Side-chain swaps in a minibinder against a DUF4406 protein

The target was a DUF4406 domain-containing protein from Candidatus Collierbacteria.

Target sequence: MTQKENIDLSSIEARLAVSETFEDLLEIALYEIAQLPAAPVGIVCGPVTSGGMGNMEENIAHFRRWINKLQSQGGNIFDQMPYEAPMQRIKATPYYDPTRDHLLETFYGTLFRSGLIDVWYFIPGWQDSYGATWEHDLVKSLGGTIIYLDKLTE

Starting binder sequence: SRREREEREEMRQLALRFFRMGIRALRAYRARRRGRGGADSAADRALTKRVIAILVRIFLAVLRELKEEEERER

Co-folded model of the target and the binder:
Amino acid sequence: MTQKENIDLSSIEARLAVSETFEDLLEIALYEIAQLPAAPVGIVCGPVTSGGMGNMEENIAHFRRWINKLQSQGGNIFDQMPYEAPMQRIKATPYYDPTRDHLLETFYGTLFRSGLIDVWYFIPGWQDSYGATWEHDLVKSLGGTIIYLDKLTE
Amino acid sequence: SRREREEREEMRQLALRFFRMGIRALRAYRARRRGRGGADSAADRALTKRVIAILVRIFLAVLRELKEEEERER
């Protein structure tokens, strides 16, 4: 199954839609990051499911405004937001086991340790999010480059 | 055991180094080809994507094997 799906490179969105595990999502993410230009790769970190604006939809919208801004300034940014819906779908399946299936460690842990990300941008208020705090602690332990973003002015 | 955990960690770091080196070398290769003022051919882009997919699969297979060994020793 995974071999057959890994051979089909026609659409990232199609692969995301049929992913069954966080490991499947990680494989797609590594494949996507590896295709980015040979410039330093950035990723935006911040509240998604908790903290921030208090709901996931608004947090994702705020997240995308930051990603778009950094990209417009010439940043080589990996956009992980398309992975959020598949992550929530996988958590809702009957085969999901929270004692075995560790989203943060499996997906973000491996992704951050891969060496393919060079700069981590943290959205103001990231401290209110368990996931963003976990990510921050990991990046600090890896000696990664952190940039703390200022508030967006609307 | 401590020795077994250390050996698995060393292998994990080796796998990371090979993966990182392969992907960065491939990125540099693509940058040099595009720097010649032309777009990559469709065949070259397809080959590059296949090589990337293979590197990712090898890396994840190694990580999966190490995780299974850790679980067997607990």

Every verdict on binding came from a computed assessment of a predicted structure, and nothing was measured.

The first step, Arg20Asp with Arg57Gln, was expected to reduce affinity greatly. In the starting binder, which remained the template, Arg20 lay against target Gly115 and Arg57 grazed target Glu27. The variant could not be placed reliably. A short, acidic side chain may have suited the backbone around Gly115 poorly, although the two swaps were not separated.

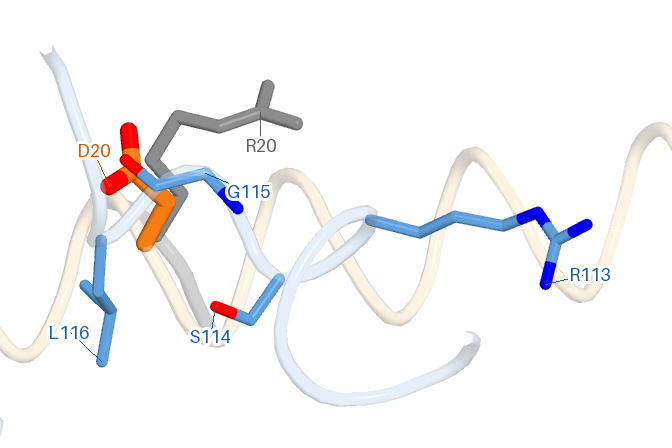
Arg20Asp overlaid on the template's pose near target Arg113 to Leu116, with the old side chain gray, the new one orange and target residues blue. Throughout, dashed lines are the polar contacts of just the one model drawn; the discussion ignores those that don't recur across predictions.

Combining Arg20Asn, Ile23Leu and Ile52Arg was expected to reduce affinity sharply. Binder Ile23 had rested on target Ala34 and Leu116, and binder Ile52 on target Tyr31, Ala34 and Gln35. No dependable pose emerged. A charge at the largely nonpolar site of Ile52 was one plausible cause, and the loss of Arg20 another.

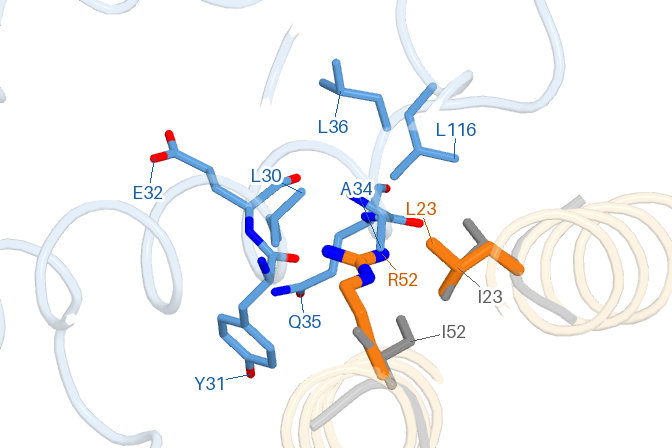
Ile52Arg and Ile23Leu overlaid on the template's pose, near target Tyr31, Ala34, Gln35 and Leu116.

With Arg20Lys, Ile52Leu and Arg57Trp, reduced affinity was expected. In the binder, Leu52 kept the neighbours of isoleucine, but Lys20 only brushed target Gly115 and Leu116, and Trp57 found no lasting partner. The binder shifted, and its Phe19 and Ile23 parted from target Leu30 and Leu116, respectively, suggesting looser hydrophobic packing.

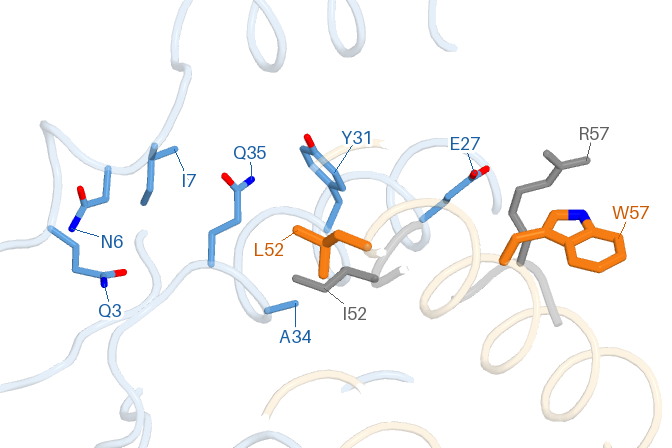
Ile52Leu and Arg57Trp, with target Glu27, Tyr31, Ala34 and Gln35.

The next step paired Phe59His with Leu60Lys, for a large expected reduction in affinity. Both original side chains had covered target Leu30, with Phe59 also meeting target Thr110 and Leu60 meeting target Leu26 and Glu27. The variant had no reliable placement, perhaps because polar groups made poor partners for the target's leucines.

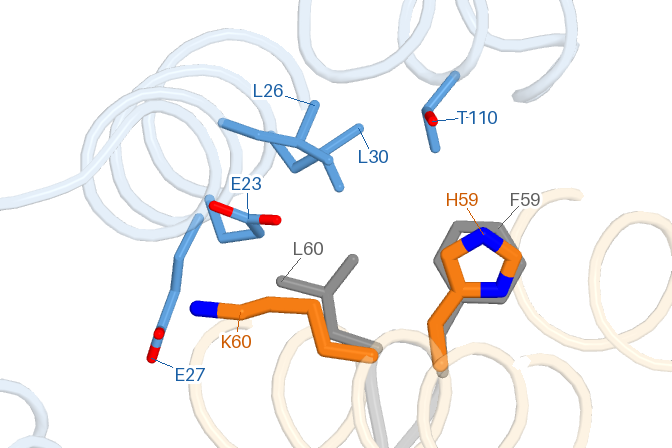
Phe59His and Leu60Lys overlaid on the template's pose, near target Leu26, Glu27, Leu30 and Thr110.

Lys49Ala, Ala53Leu and Arg57Ala together were expected to reduce affinity. Binder Lys49 had lain along target Tyr31 and Gln35, whereas alanine scarcely reached Tyr31. Binder Leu53 still met that tyrosine, and Ala57 lost the light touch on target Glu27. The added bulk at position 53 apparently did not make up for the shortened side chains, or itself fitted poorly.

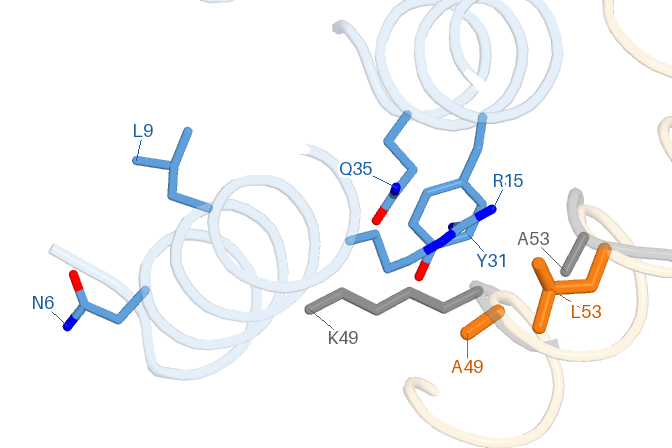
Lys49Ala and Ala53Leu, near target Tyr31 and Gln35.

For Phe19Gln with Ile52Tyr, the expectation was greatly reduced affinity. The binder adopted a different pose, in which its residue 19 left target Leu30 and Leu116 and its Tyr52 lay against target Ser114, Gly115 and Leu116. The aromatic ring may have been too large for the site that isoleucine had filled.

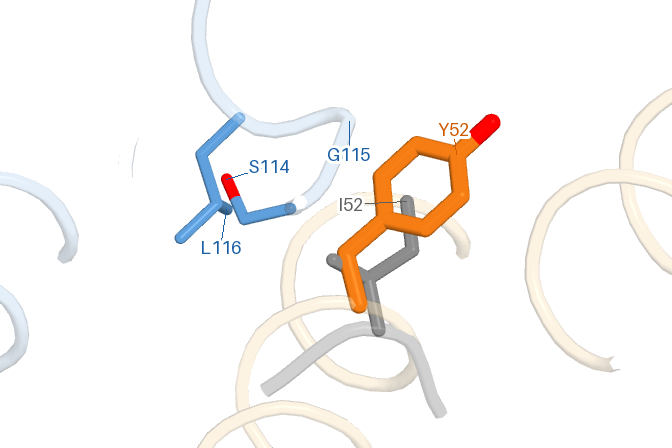
Ile52Tyr beside target Ser114, Gly115 and Leu116, with the old binder overlaid on the new pose.

Ile23Val and Leu60Met came next and were expected to enhance affinity. Binder Val23 retained target Ala34 and Leu116, while Met60 kept target Leu26 and Glu27 and exchanged Leu30 for Glu23. Further along the binder's second helix, Arg64 gained salt bridges to target Asp24 and Glu27, and Lys67 reached target Glu23, although contacts with target Ala38 and Tyr31 were lost elsewhere. Flexible, nonpolar methionine may have let this helix settle against the acidic patch, but neither swap was tested alone. Both entered the template.

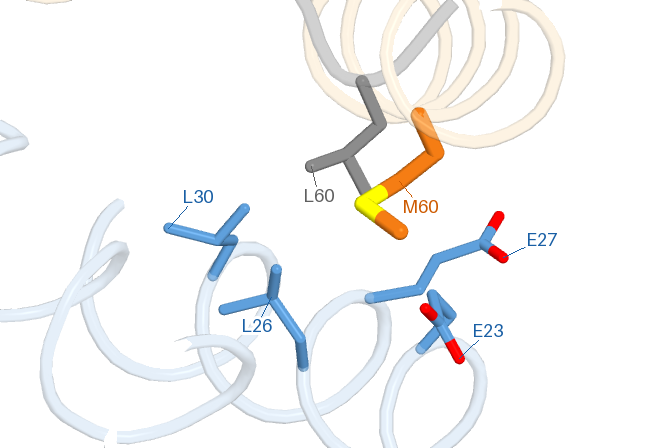
Leu60Met among target Glu23, Leu26, Glu27 and Leu30.

On this new template, Leu16Phe, Ile52Val and Met60Asn were expected to reduce affinity severely. Binder Phe16 and Val52 kept their predecessors' partners, but Asn60 only skimmed target Glu27 and Leu30, and binder Arg64 lost its bridge to target Asp24. This was consistent with a need for a long nonpolar side chain at position 60, though the other swaps may have contributed.

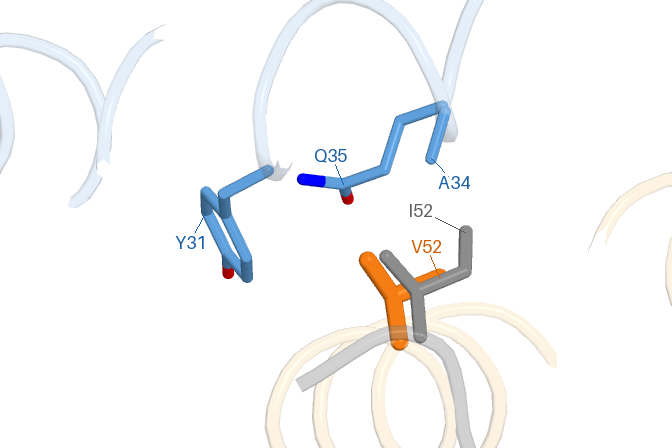
Ile52Val beside target Tyr31, Ala34 and Gln35.

Phe19Val with Glu71Leu left the expected affinity about the same, and neither was kept. Binder Val19 no longer reached target Leu30 or Leu116, and Leu71 stayed against target Arg100 without the salt bridge. Either these interactions mattered little, or new ones compensated, such as a hydrogen bond from binder Arg27 to the backbone of target Leu36.

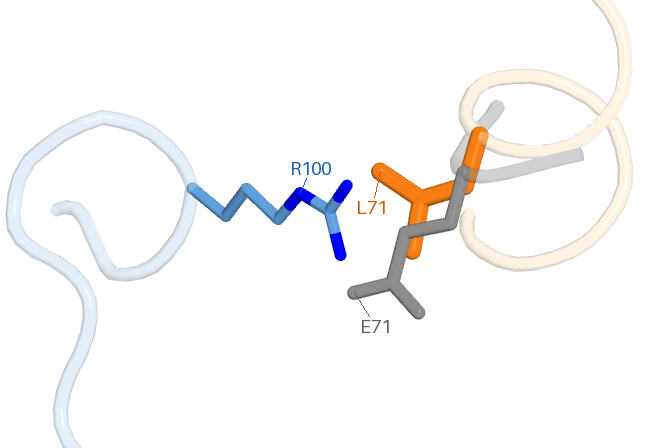
Glu71Leu beside target Arg100.

A step comprising Gly35Ala, Asp40Asn and Arg57Asp was expected to enhance affinity. Binder positions 35 and 40 had no persistent target contact before or after, and Asp57 put a negative charge near target Glu27, which is ordinarily unfavorable. Binder Leu16 gained contact with target Thr110, but the contacts did not otherwise explain the result. Alanine may have steadied the first helix, since it favors helices more than glycine does. All three swaps joined the template.

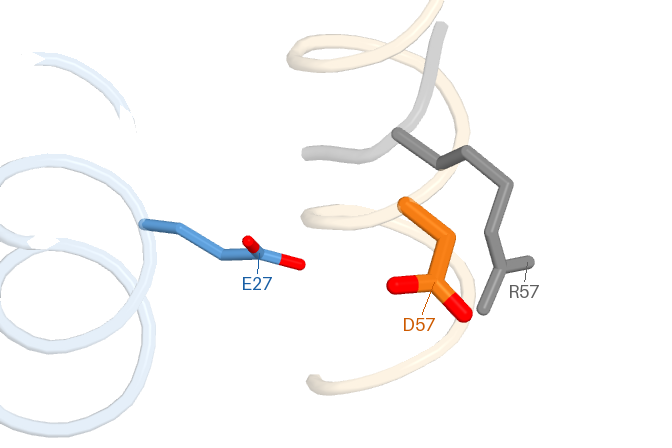
Arg57Asp beside target Glu27.

After Arg20Lys, Arg36Glu and Val51Ser, affinity was expected to be reduced. Binder Lys20 still lay on target Gly115, and positions 36 and 51 stayed out of contact. Binder Leu16 lost target Thr110, a small change that left the cause unclear.

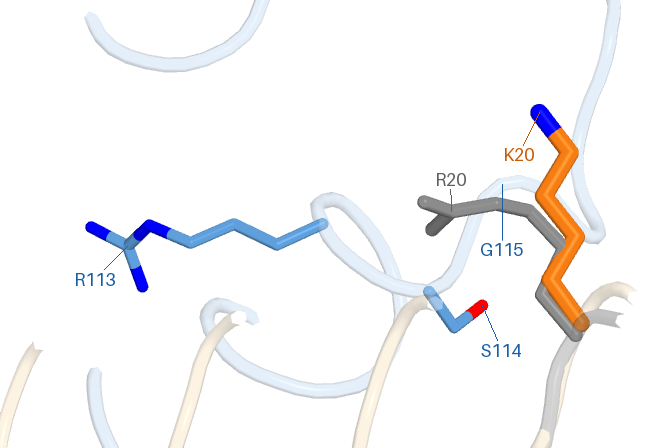
Arg20Lys near target Arg113, Ser114 and Gly115.

Pairing Arg20Lys with Lys49Glu was also expected to reduce affinity. Binder Lys20 met target Ser114 as well as Gly115, while Glu49 kept only a faint contact with target Gln35. Binder Arg24 lost its hydrogen bond to the Gly115 backbone, and binder Leu16 again left target Thr110, suggesting a less well seated first helix.

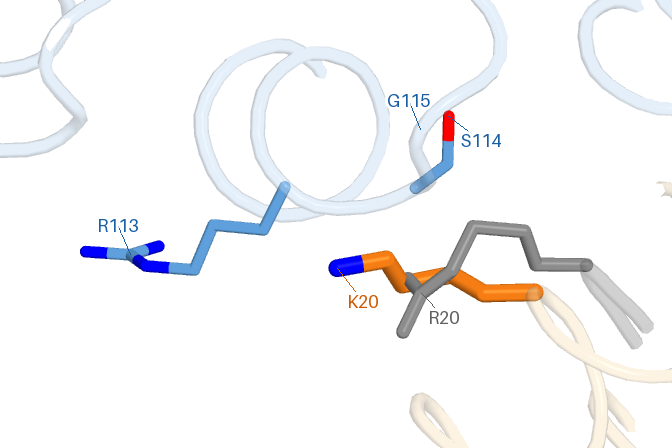
Arg20Lys, with target Arg113, Ser114 and Gly115 alongside.

Lys49Glu with Glu70Lys was expected to leave affinity essentially unchanged. Binder Glu49 merely grazed target Tyr31 and Gln35, and position 70 engaged the target with neither side chain. The contact between binder Leu16 and target Thr110 disappeared here too, so its loss alone was unlikely to explain the preceding reductions.

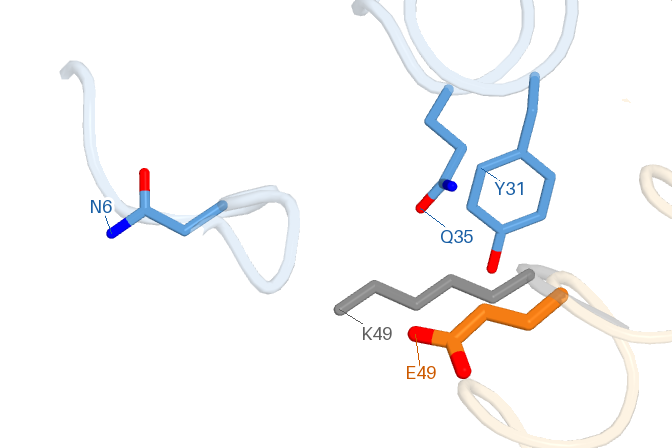
Lys49Glu near target Asn6, Tyr31 and Gln35.

When Lys49Glu was combined with Gln13Ala, expected affinity again held level, and the template was retained. Binder residue 13 made no regular contact in either form, and Glu49 touched target Gln35 more lightly than lysine had. Lysine at position 49 therefore appeared dispensable.

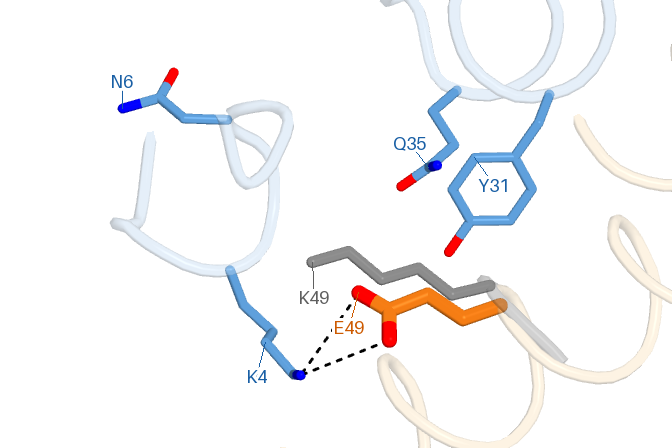
Lys49Glu with target Lys4, Asn6, Tyr31 and Gln35.

Arg20Lys, Ala25Glu and Lys49Glu were jointly expected to reduce affinity. Binder Lys20 remained on target Gly115, Glu25 had no partner and Glu49 made only glancing contacts. Binder Leu16 and Glu71 lost their packing against target Thr110 and Arg100, respectively. Every variant carrying Arg20Lys had fared worse, whereas Lys49Glu without it was neutral, which pointed to position 20. Arginine's broad guanidinium group may suit the target backbone there better than lysine's amine.

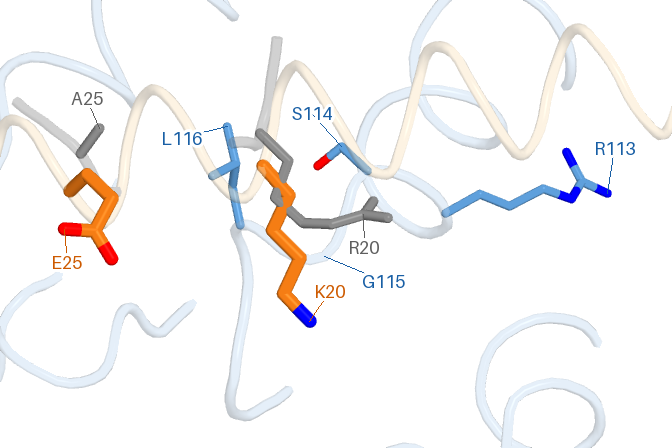
Arg20Lys and Ala25Glu, with target Arg113 to Leu116.

Leu16Asp with Lys67Thr brought a steep expected reduction in affinity. Binder Leu16 had rested on target Thr110, Arg113 and Ser114, but aspartate hardly reached Arg113. Binder Lys67 had formed salt bridges with target Glu23 and Asp101, which threonine could not replace, and the pose shifted. The lost packing, the lost charge pairs or both could have been responsible.

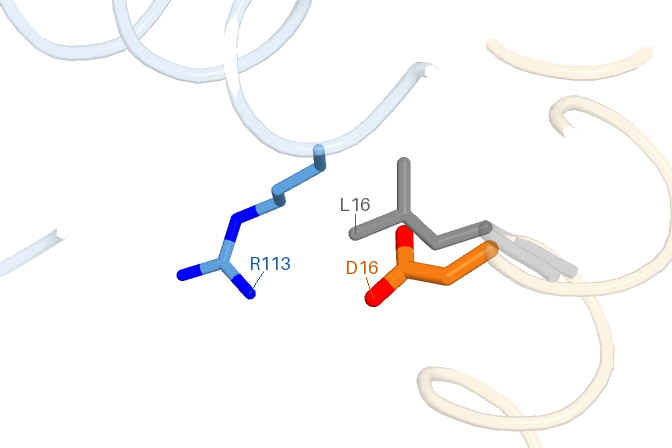
Leu16Asp near target Arg113, with the old binder overlaid on the new pose.

The best design overall carried Ile23Val, Gly35Ala, Asp40Asn, Arg57Asp and Leu60Met. Together these were expected to enhance affinity over the start, and the interface was predicted with confidence.

Final binder sequence: SRREREEREEMRQLALRFFRMGVRALRAYRARRRARGGANSAADRALTKRVIAILVDIFMAVLRELKEEEERER

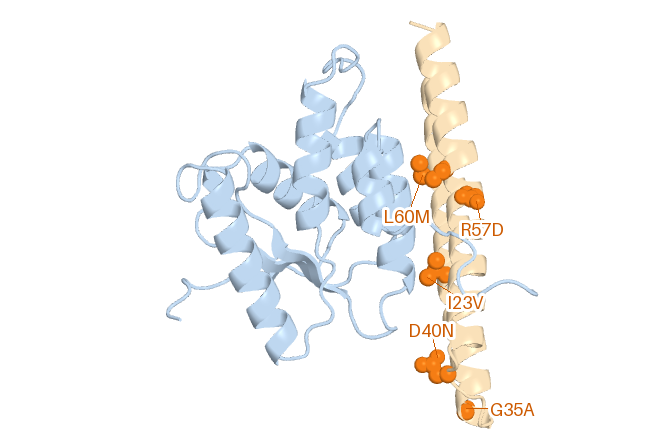
The final complex, with the target pale blue, the binder pale orange and side chains that differ from the start as orange spheres.

With the caution that swaps were always tested in groups, the predictions favored a nonpolar binder face flanked by charges. That face comprised leucine at 16 against target Thr110, Arg113 and Ser114, valine at 23 and isoleucine at 52 around target Ala34, and phenylalanine at 59 and methionine at 60 over target Leu30 and Leu26. Beside it, they favored arginine at 20 against target Gly115, and basic residues at 64 and 67 facing target Glu23, Asp24, Glu27 and Asp101. Binder positions 19, 49 and 71 tolerated some change. The predictions disfavored designs that replaced Arg20, even with lysine, put polar side chains at 16, 59 or 60, or exchanged Ile52 for any of the residues tried.